The target is a HicB family protein from Streptosporangiaceae, and its sequence, possibly one domain of the full protein, reads: MNKTIKYVVTFENGRWVSRCPTGEVEGVGVAASLSQLERDLAEIHAWAWPESTPGVEFTFDLPEEVAGVVAEYSREKELAETHTKRAAELAVRAAKMLTSHWSEPDTARVMGLSKQRVHQLKVSA
The starting binder is a nanobody of 118 residues, numbered here straight along the chain: EVQLVESGGGLVQPGGSLRLSCAASGYTSGISTMGWYRQAPGKGREFVAAIERNGLSSYADSVKGRFTISRDNSKNTVYLQMNSLRAEDTAVYYCAATLYDDPDYYYWGQGTQVTVSS

Computed backbone of the complex, before any changes:
Amino acid sequence: MNKTIKYVVTFENGRWVSRCPTGEVEGVGVAASLSQLERDLAEIHAWAWPESTPGVEFTFDLPEEVAGVVAEYSREKELAETHTKRAAELAVRAAKMLTSHWSEPDTARVMGLSKQRVHQLKVSA
Amino acid sequence: EVQLVESGGGLVQPGGSLRLSCAASGYTSGISTMGWYRQAPGKGREFVAAIERNGLSSYADSVKGRFTISRDNSKNTVYLQMNSLRAEDTAVYYCAATLYDDPDYYYWGQGTQVTVSS
């Protein structure tokens, strides 16, 4: 990954607002969308560092009224991703173990999967 | 097409000031970023400062604190206020602009000479 420049981003009066705390880009970026804000910042990066243009990295400083719910969502999303990864690992193990005893259709019924999915899991590395 | 015309260059003593202007004409509604590069004799072209339509800007480290870029969108003109000039600021200063729809293609002015000498 190429070097990035970090911006603190807030949501103010219906707009996204960026500040560069390290000073590589001066002024306050303002845009209705994060995509437009990123494009505006990337353009200045291309002008200033054409040989090795740094990427744009946002750090959000959200209003207190929404910061709590976003933090909780992020935590629950991370937990869900962890559980999804664990379930995927167990599905491979189970499909291989169960098909050593039973047919793929019977294994599929036990696991609550399609037989096509059981076959995919059985032959996976 | 975009055309860029620089003005304001000249001869100035160390510690002095100059203000460069660059007026754009042609397809000016498509311009996103304007700025300045400079080229001293025997050296490559180097970035000085840039400002996008909404005021975001960046400066080369060598000029930060001494030069100020500004922009008047109603006149399609960018300015470079150069204070505390030094001999190493001697160069041809080129105005440049990029468009929203093709940000990799730079339009260039013909340049204006800035000479800092006793």

Let's look at the site first. On the target, one wall is helical and carries Q36, R39, D40, L41, E43, I44, A46, W47 and A48. Beside it run the loop from G23 to V28 and the short strand at G29 and V30, with P50 just past the helix. So the surface mixes a big aromatic, W47, with two acids, D40 and E43, and some greasy ground around I44 and L41.

In the starting binder, CDR1 reaches E43 through S32 and T33. CDR2 lies over the loop, the strand and the nearby helix. CDR3 and the framework residues Y37 and F47 gather around W47. Everything I show you, the structures and the binding outcomes alike, is computed from models, not measured at a bench.

The first step makes three edits to the starting design: G35F in CDR1, E52P in CDR2 and Y106F in CDR3. The binder's G35 only grazes the target's W47, E52 rests against I44 with its negative charge close to D40, and Y106 lies against W47. In simulations of the complex with the target, the G35F, E52P, Y106F variant is predicted to bind far less favorably than the current lead, so the starting design stays. The model can't place this variant with confidence, so there are no new contacts to read. A bulky phenylalanine where there was only a glycine may crowd W47, but three edits came together and I can't divide the blame.

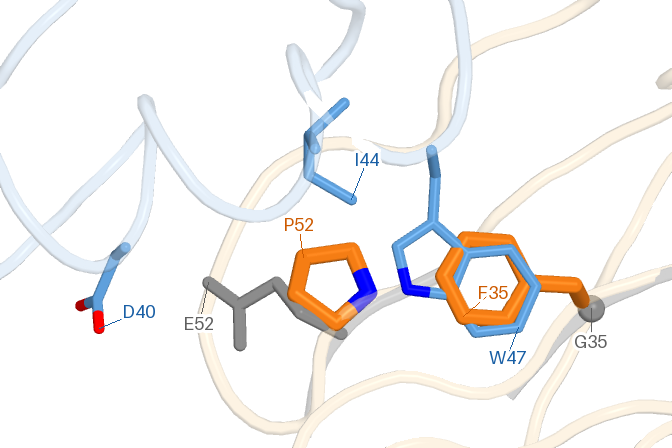
Close-up of G35F and E52P laid onto the earlier pose, with the old side chains gray, the new ones orange, and the target's D40, I44 and W47 blue. These views use one predicted model apiece and draw its polar contacts as dashes; the description keeps to bonds found in a majority of the models.

The next step is a single edit, A96G, in CDR3. The alanine's methyl group sits against the target's W47. When you put A96G into the binder, predicted affinity for the target rises, and the edit is carried forward. Glycine leaves only a faint contact with W47, so contact counting doesn't explain this. Perhaps the smaller residue eases crowding beside that large ring.

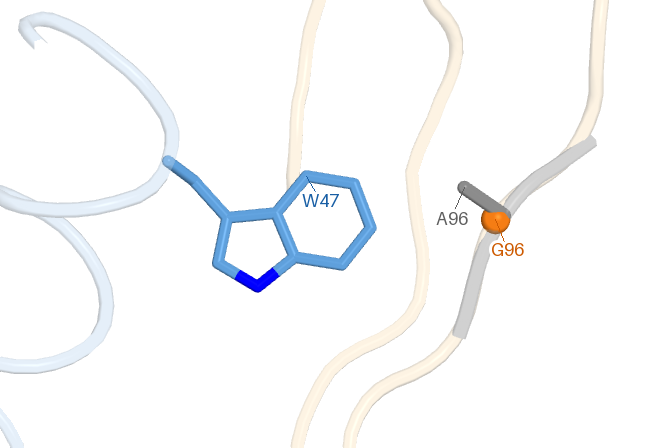
Close-up of A96G beside the target's W47.

On that lead we now try S32Y and G35P in CDR1 with S57G in CDR2. S32 hydrogen-bonds to the target's E43, G35 brushes W47, and S57 pairs backbone to backbone with E26. The way I see it, S32Y, G35P, S57G is a large predicted loss for binding, and the current lead stays put. Again the model offers no trustworthy placement. Proline is rigid and tyrosine is much larger than serine, so either could disturb the fit, but nothing here separates the three.

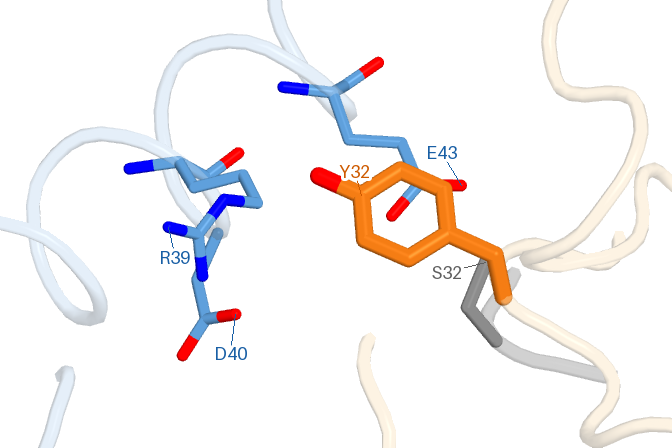
Close-up of S32Y laid onto the earlier pose, with the target's R39, D40 and E43.

Now S58A, in CDR2. The serine hydrogen-bonds to the backbone of the target's E24. Applied to the current lead, S58A is predicted to favor binding, and it becomes part of the lead. The new alanine makes only light contact with E24, I44 and A48, and the binder's E52 loses its contact with D40. So a hydrogen bond goes and the prediction still improves. One possible reason is that a small nonpolar side chain suits the neighborhood of I44 and A48 better than a hydroxyl does.

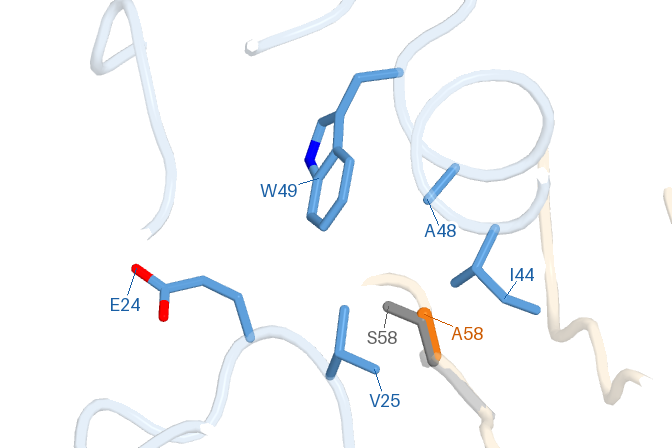
Close-up of S58A, with the target's E24, V25, I44, A48 and W49.

Here we return to CDR3 with G96A. The glycine just touches the target's W47. Predicted affinity after G96A stands below that of the current lead, so glycine stays. The alanine does regain its contact with W47, yet the model likes it less. That agrees with the earlier A96G step, and it again hints that room matters more than an extra methyl here.

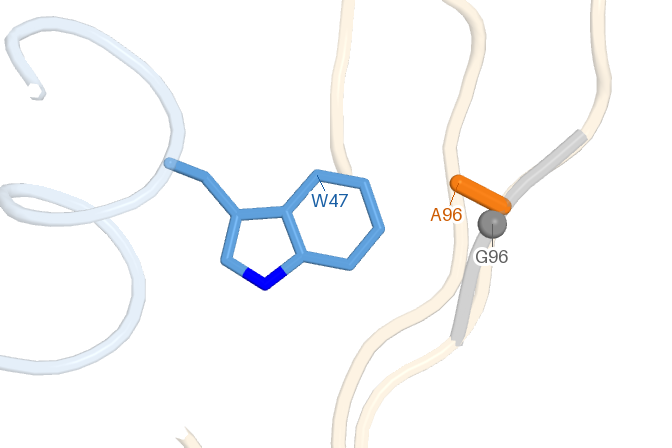
Close-up of G96A beside the target's W47.

The following step takes three edits: E52Y and L56F in CDR2, and Y106R in CDR3. E52 leans on the target's I44 with its charge near D40. L56 covers V25, V28, G29, D40 and L41. Y106 lies against W47. E52Y, L56F, Y106R in the binder: by prediction, likely a better binder than the current lead, and all three are kept. Y52 now hydrogen-bonds to D40 and also contacts E43 and I44. F56 keeps the old partners and adds G27 and I44. R106 hydrogen-bonds to the backbone of A46 while still covering W47. Nearby, the binder's W108 picks up W47, while T98 trades its hydrogen bond to E43 for plain contact. Removing a negative charge beside D40 is a plausible help, but the three edits share the credit.

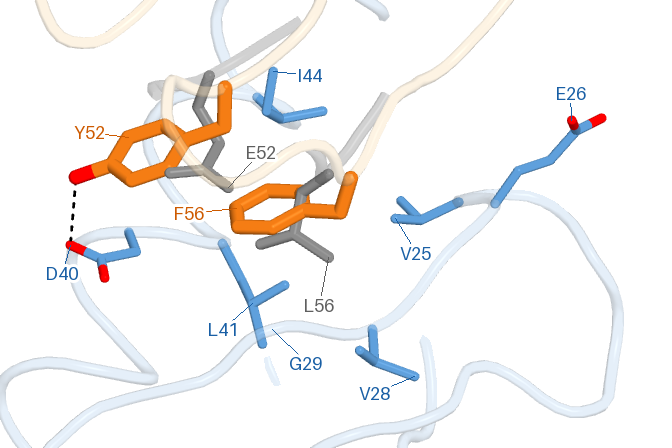
Close-up of E52Y and L56F, with the target's V25, E26, V28, G29, D40, L41 and I44.

Next come S32K in CDR1, S57V in CDR2 and T98L in CDR3. S32 hydrogen-bonds to the target's E43, S57 holds its backbone pairing with E26, and T98 touches E43 and hydrogen-bonds to W47. In simulations with the target, the S32K, S57V, T98L variant is predicted to bind far less favorably than the current lead, which is unchanged. No reliable placement comes out. Leucine can't replace the threonine's side-chain hydrogen bonding, which may be part of the trouble, but the edits can't be told apart.

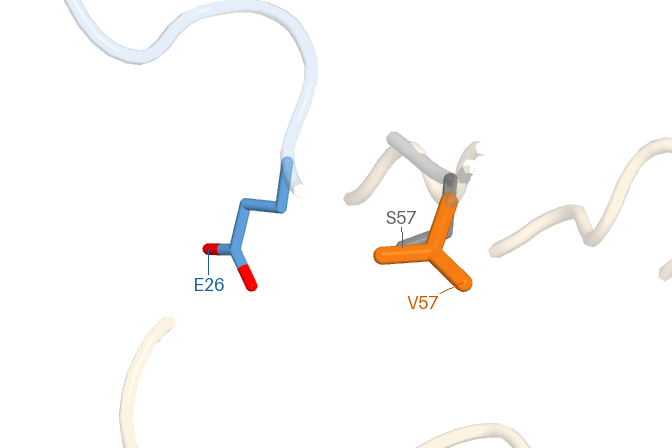
Close-up of S57V laid onto the earlier pose, with the target's E26.

This step edits Y52L in CDR2, and Y100R and R106F in CDR3. Y52 bonds to D40 and contacts E43 and I44, Y100 hydrogen-bonds to Q36, and R106 holds the backbone of A46 and covers W47. When you put Y52L, Y100R, R106F into the binder, predicted affinity for the target falls a long way, so the current lead remains. L52 keeps D40 and I44 but loses the hydrogen bond and E43. R100 brings its positive charge near the target's R39. F106 keeps only W47. Elsewhere, S57 loses its pairing with E26, while N54 gains a hydrogen bond to D40. Like charges at R39 probably hurt, though the share of each edit is unknown.

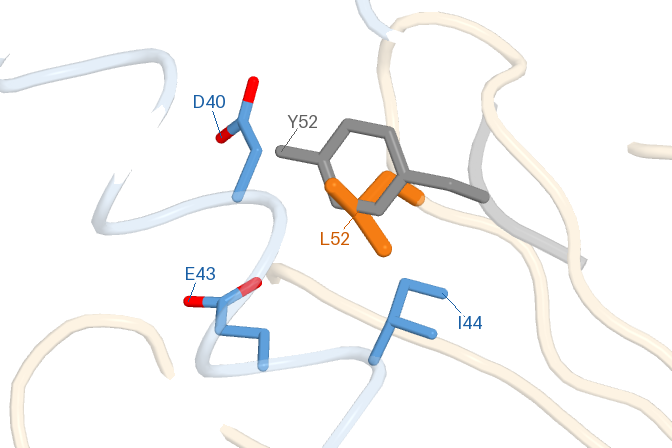
Close-up of Y52L, with the target's D40, E43 and I44.

Now a lone edit in CDR1, G35W. The glycine skims the target's W47. The way I see it, G35W is a large predicted loss for binding, and the glycine is retained. The model finds no dependable placement. Since nothing else changed, the edit itself carries this result, and the simplest reading is that an indole is too big for the space.

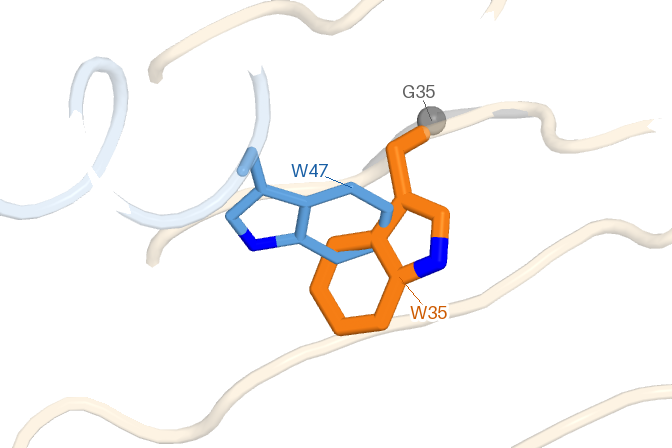
Close-up of G35W laid onto the earlier pose, with the target's W47.

Back to CDR2 and CDR3 together, with Y52E, F56L and R106H. Y52 engages D40, E43 and I44, F56 spreads from V25 across to I44, and R106 reaches A46's backbone and W47. Applied to the current lead, Y52E, F56L, R106H is predicted to disfavor binding, so none is adopted. E52 is again a negative charge near the target's D40, resting on I44. L56 loses G27 and I44. H106 does hydrogen-bond to W47, but the bond to A46 is gone. Charge repulsion at D40 is a fair suspect, shared with the other two edits.

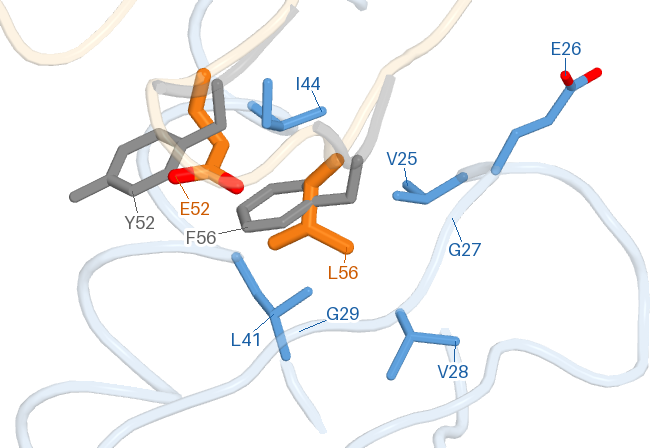
Close-up of Y52E and F56L, with the target's V25, E26, G27, V28, G29, L41 and I44.

Then N54D, also in CDR2. The asparagine hydrogen-bonds to the backbone of the target's V30. Predicted affinity after N54D stands about level with that of the current lead, and the asparagine stays. The aspartate has no steady partner on the target, so a bond is lost at little predicted cost. That suggests this bond contributes little.

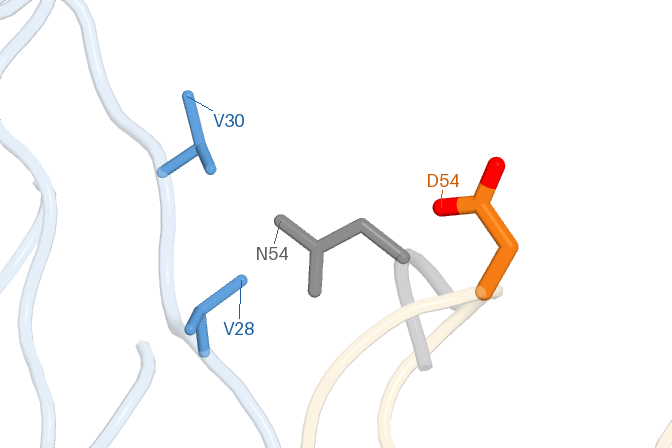
Close-up of N54D, with the target's V28 and V30.

Here is G35F by itself. The glycine lies lightly by the target's W47. G35F in the binder: by prediction, likely a much poorer binder than the current lead, which keeps its glycine. Once more there's no placement to trust. Now the phenylalanine stands alone, and its size is the likely problem.

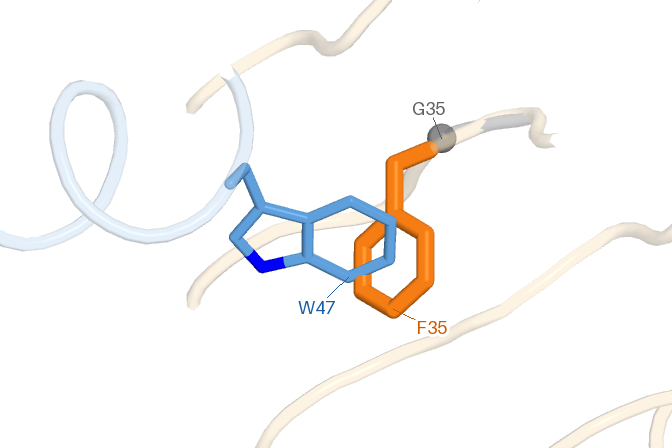
Close-up of G35F laid onto the earlier pose, with the target's W47.

On to S32R in CDR1. The serine hydrogen-bonds to the target's E43. In simulations with the target, the S32R variant is predicted to bind less favorably than the current lead, so serine remains. And yet R32 forms a salt bridge with E43, and the binder's T33 and T98 gain contacts to E43 too. The contacts don't explain this loss. Perhaps the long, charged arginine pays more to settle here than the salt bridge returns.

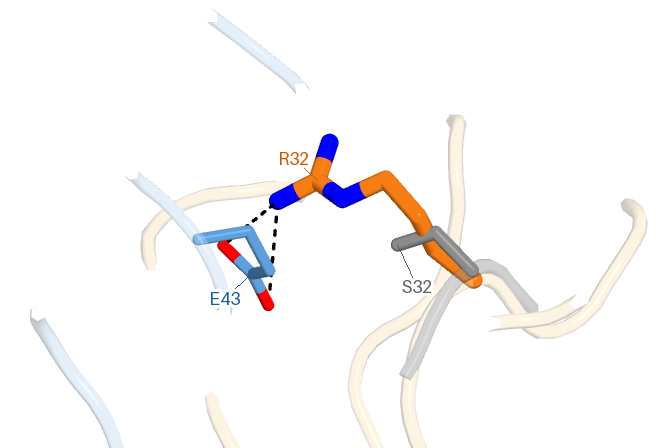
Close-up of S32R, with the target's E43.

This step combines T33D in CDR1 with S57R and Y59H in CDR2. T33 hydrogen-bonds to E43 through both backbone and side chain and touches W47. S57 pairs with E26's backbone, and Y59 lies against E26. When you put T33D, S57R, Y59H into the binder, predicted affinity for the target falls sharply, and the current lead is untouched. The model settles on no clear placement. An aspartate facing the target's E43 would set two negative charges together, one possible cause among three edits.

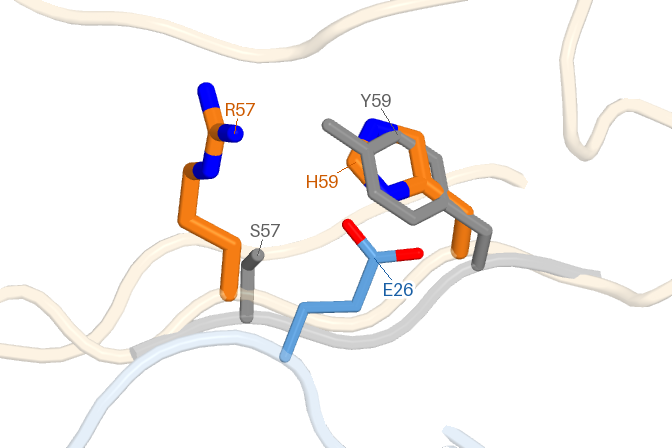
Close-up of S57R and Y59H laid onto the earlier pose, with the target's E26.

Next, T98I in CDR3. The threonine touches the target's E43 and hydrogen-bonds to W47. The way I see it, T98I is a predicted loss for binding, and threonine stays. I98 covers both E43 and W47 but has no hydroxyl to bond with. The binder's R106 also lets go of A46's backbone, while K64 gains a bond to G23's. Lost polar contact is the likely reason.

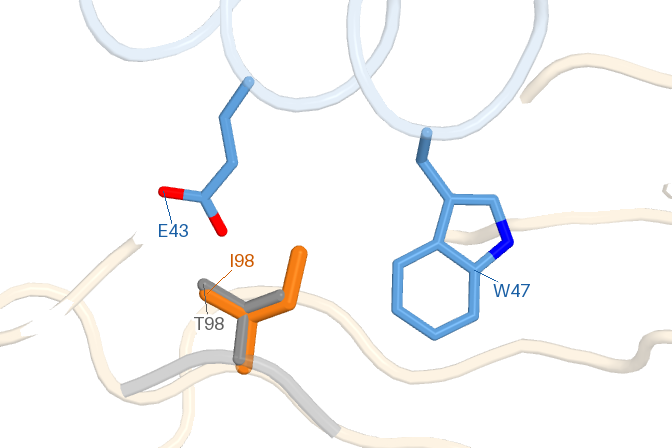
Close-up of T98I, with the target's E43 and W47.

Then T33V, in CDR1. The threonine makes those two kinds of hydrogen bond to E43 and rests on W47. Applied to the current lead, T33V is predicted to be roughly binding-neutral, so the lead doesn't change. V33 gives up the hydrogen bonds and contacts E43, I44 and W47, while T98 loses its touch on E43. The added nonpolar contact may offset the lost bonds.

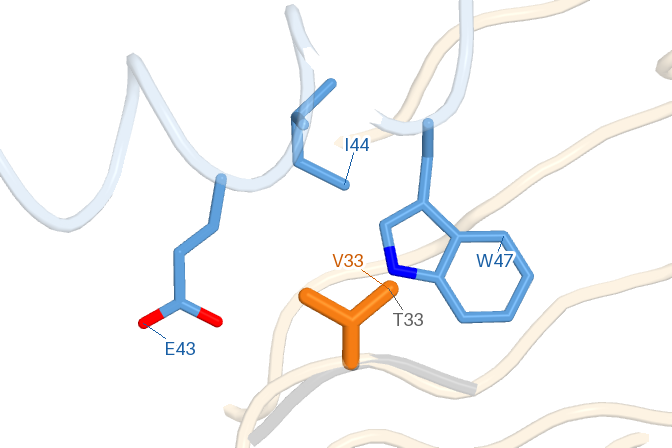
Close-up of T33V, with the target's E43, I44 and W47.

And Y52N, in CDR2. The tyrosine bonds to the target's D40 and contacts E43 and I44. Predicted affinity after Y52N stands far below that of the current lead, so tyrosine stays. N52 reaches only I44. N54 does pick up a hydrogen bond to D40, but F56 slips off I44 toward L37. Asparagine is small and lacks the aromatic ring, which probably costs much of the coverage here.

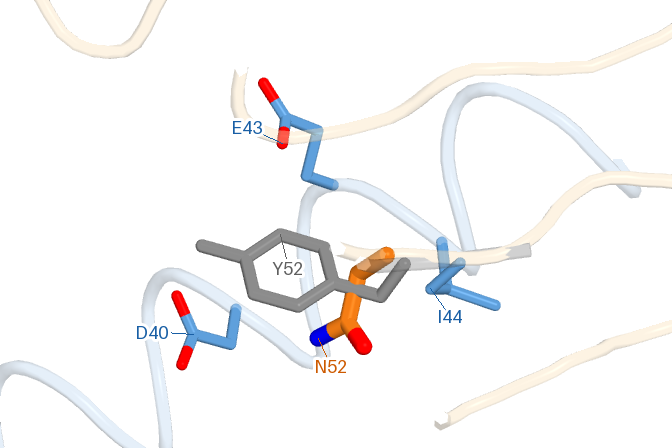
Close-up of Y52N, with the target's D40, E43 and I44.

That was the last step, and the best design overall is the current lead, which carries E52Y, L56F, S58A, A96G and Y106R and is predicted to bind far better than the start: EVQLVESGGGLVQPGGSLRLSCAASGYTSGISTMGWYRQAPGKGREFVAAIYRNGFSAYADSVKGRFTISRDNSKNTVYLQMNSLRAEDTAVYYCGATLYDDPDYRYWGQGTQVTVSS

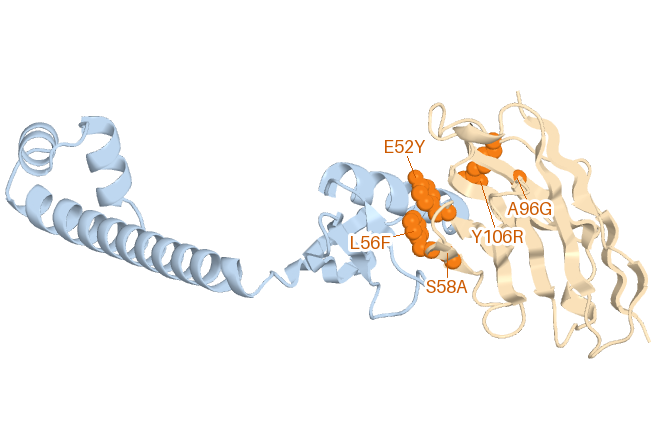
The whole final complex, with the target pale blue, the binder pale orange, and the side chains that differ from the start as orange spheres.

So what does this target want from a binder? The predictions favor a close fit around W47. Y37, F47, A50 and W108 all line it, and the small positions matter as much. Keep glycine at 35, where phenylalanine and tryptophan are each predicted to fail badly alone. Keep glycine at 96, where alanine is predicted to do worse in both directions.

Over D40, E43 and I44, they favor tyrosine at 52. Asparagine alone is predicted to be much worse there, while glutamate and leucine also lost, but in company. Phenylalanine at 56 and arginine at 106 belong to the winning set, though neither was tested by itself. At 58, alanine is favored over serine.

Toward E43, serine at 32 is favored over arginine, so don't assume a salt bridge will pay. Threonine at 98 is favored over isoleucine. Position 33 tolerates threonine or valine, and 54 tolerates asparagine or aspartate. Be wary of a negative charge near D40 or E43 and a positive one near R39, although those warnings rest on combined edits. Leave S57 and its backbone pairing with E26 alone for now, since every set that changed it was predicted to do far worse, even if no step isolates it.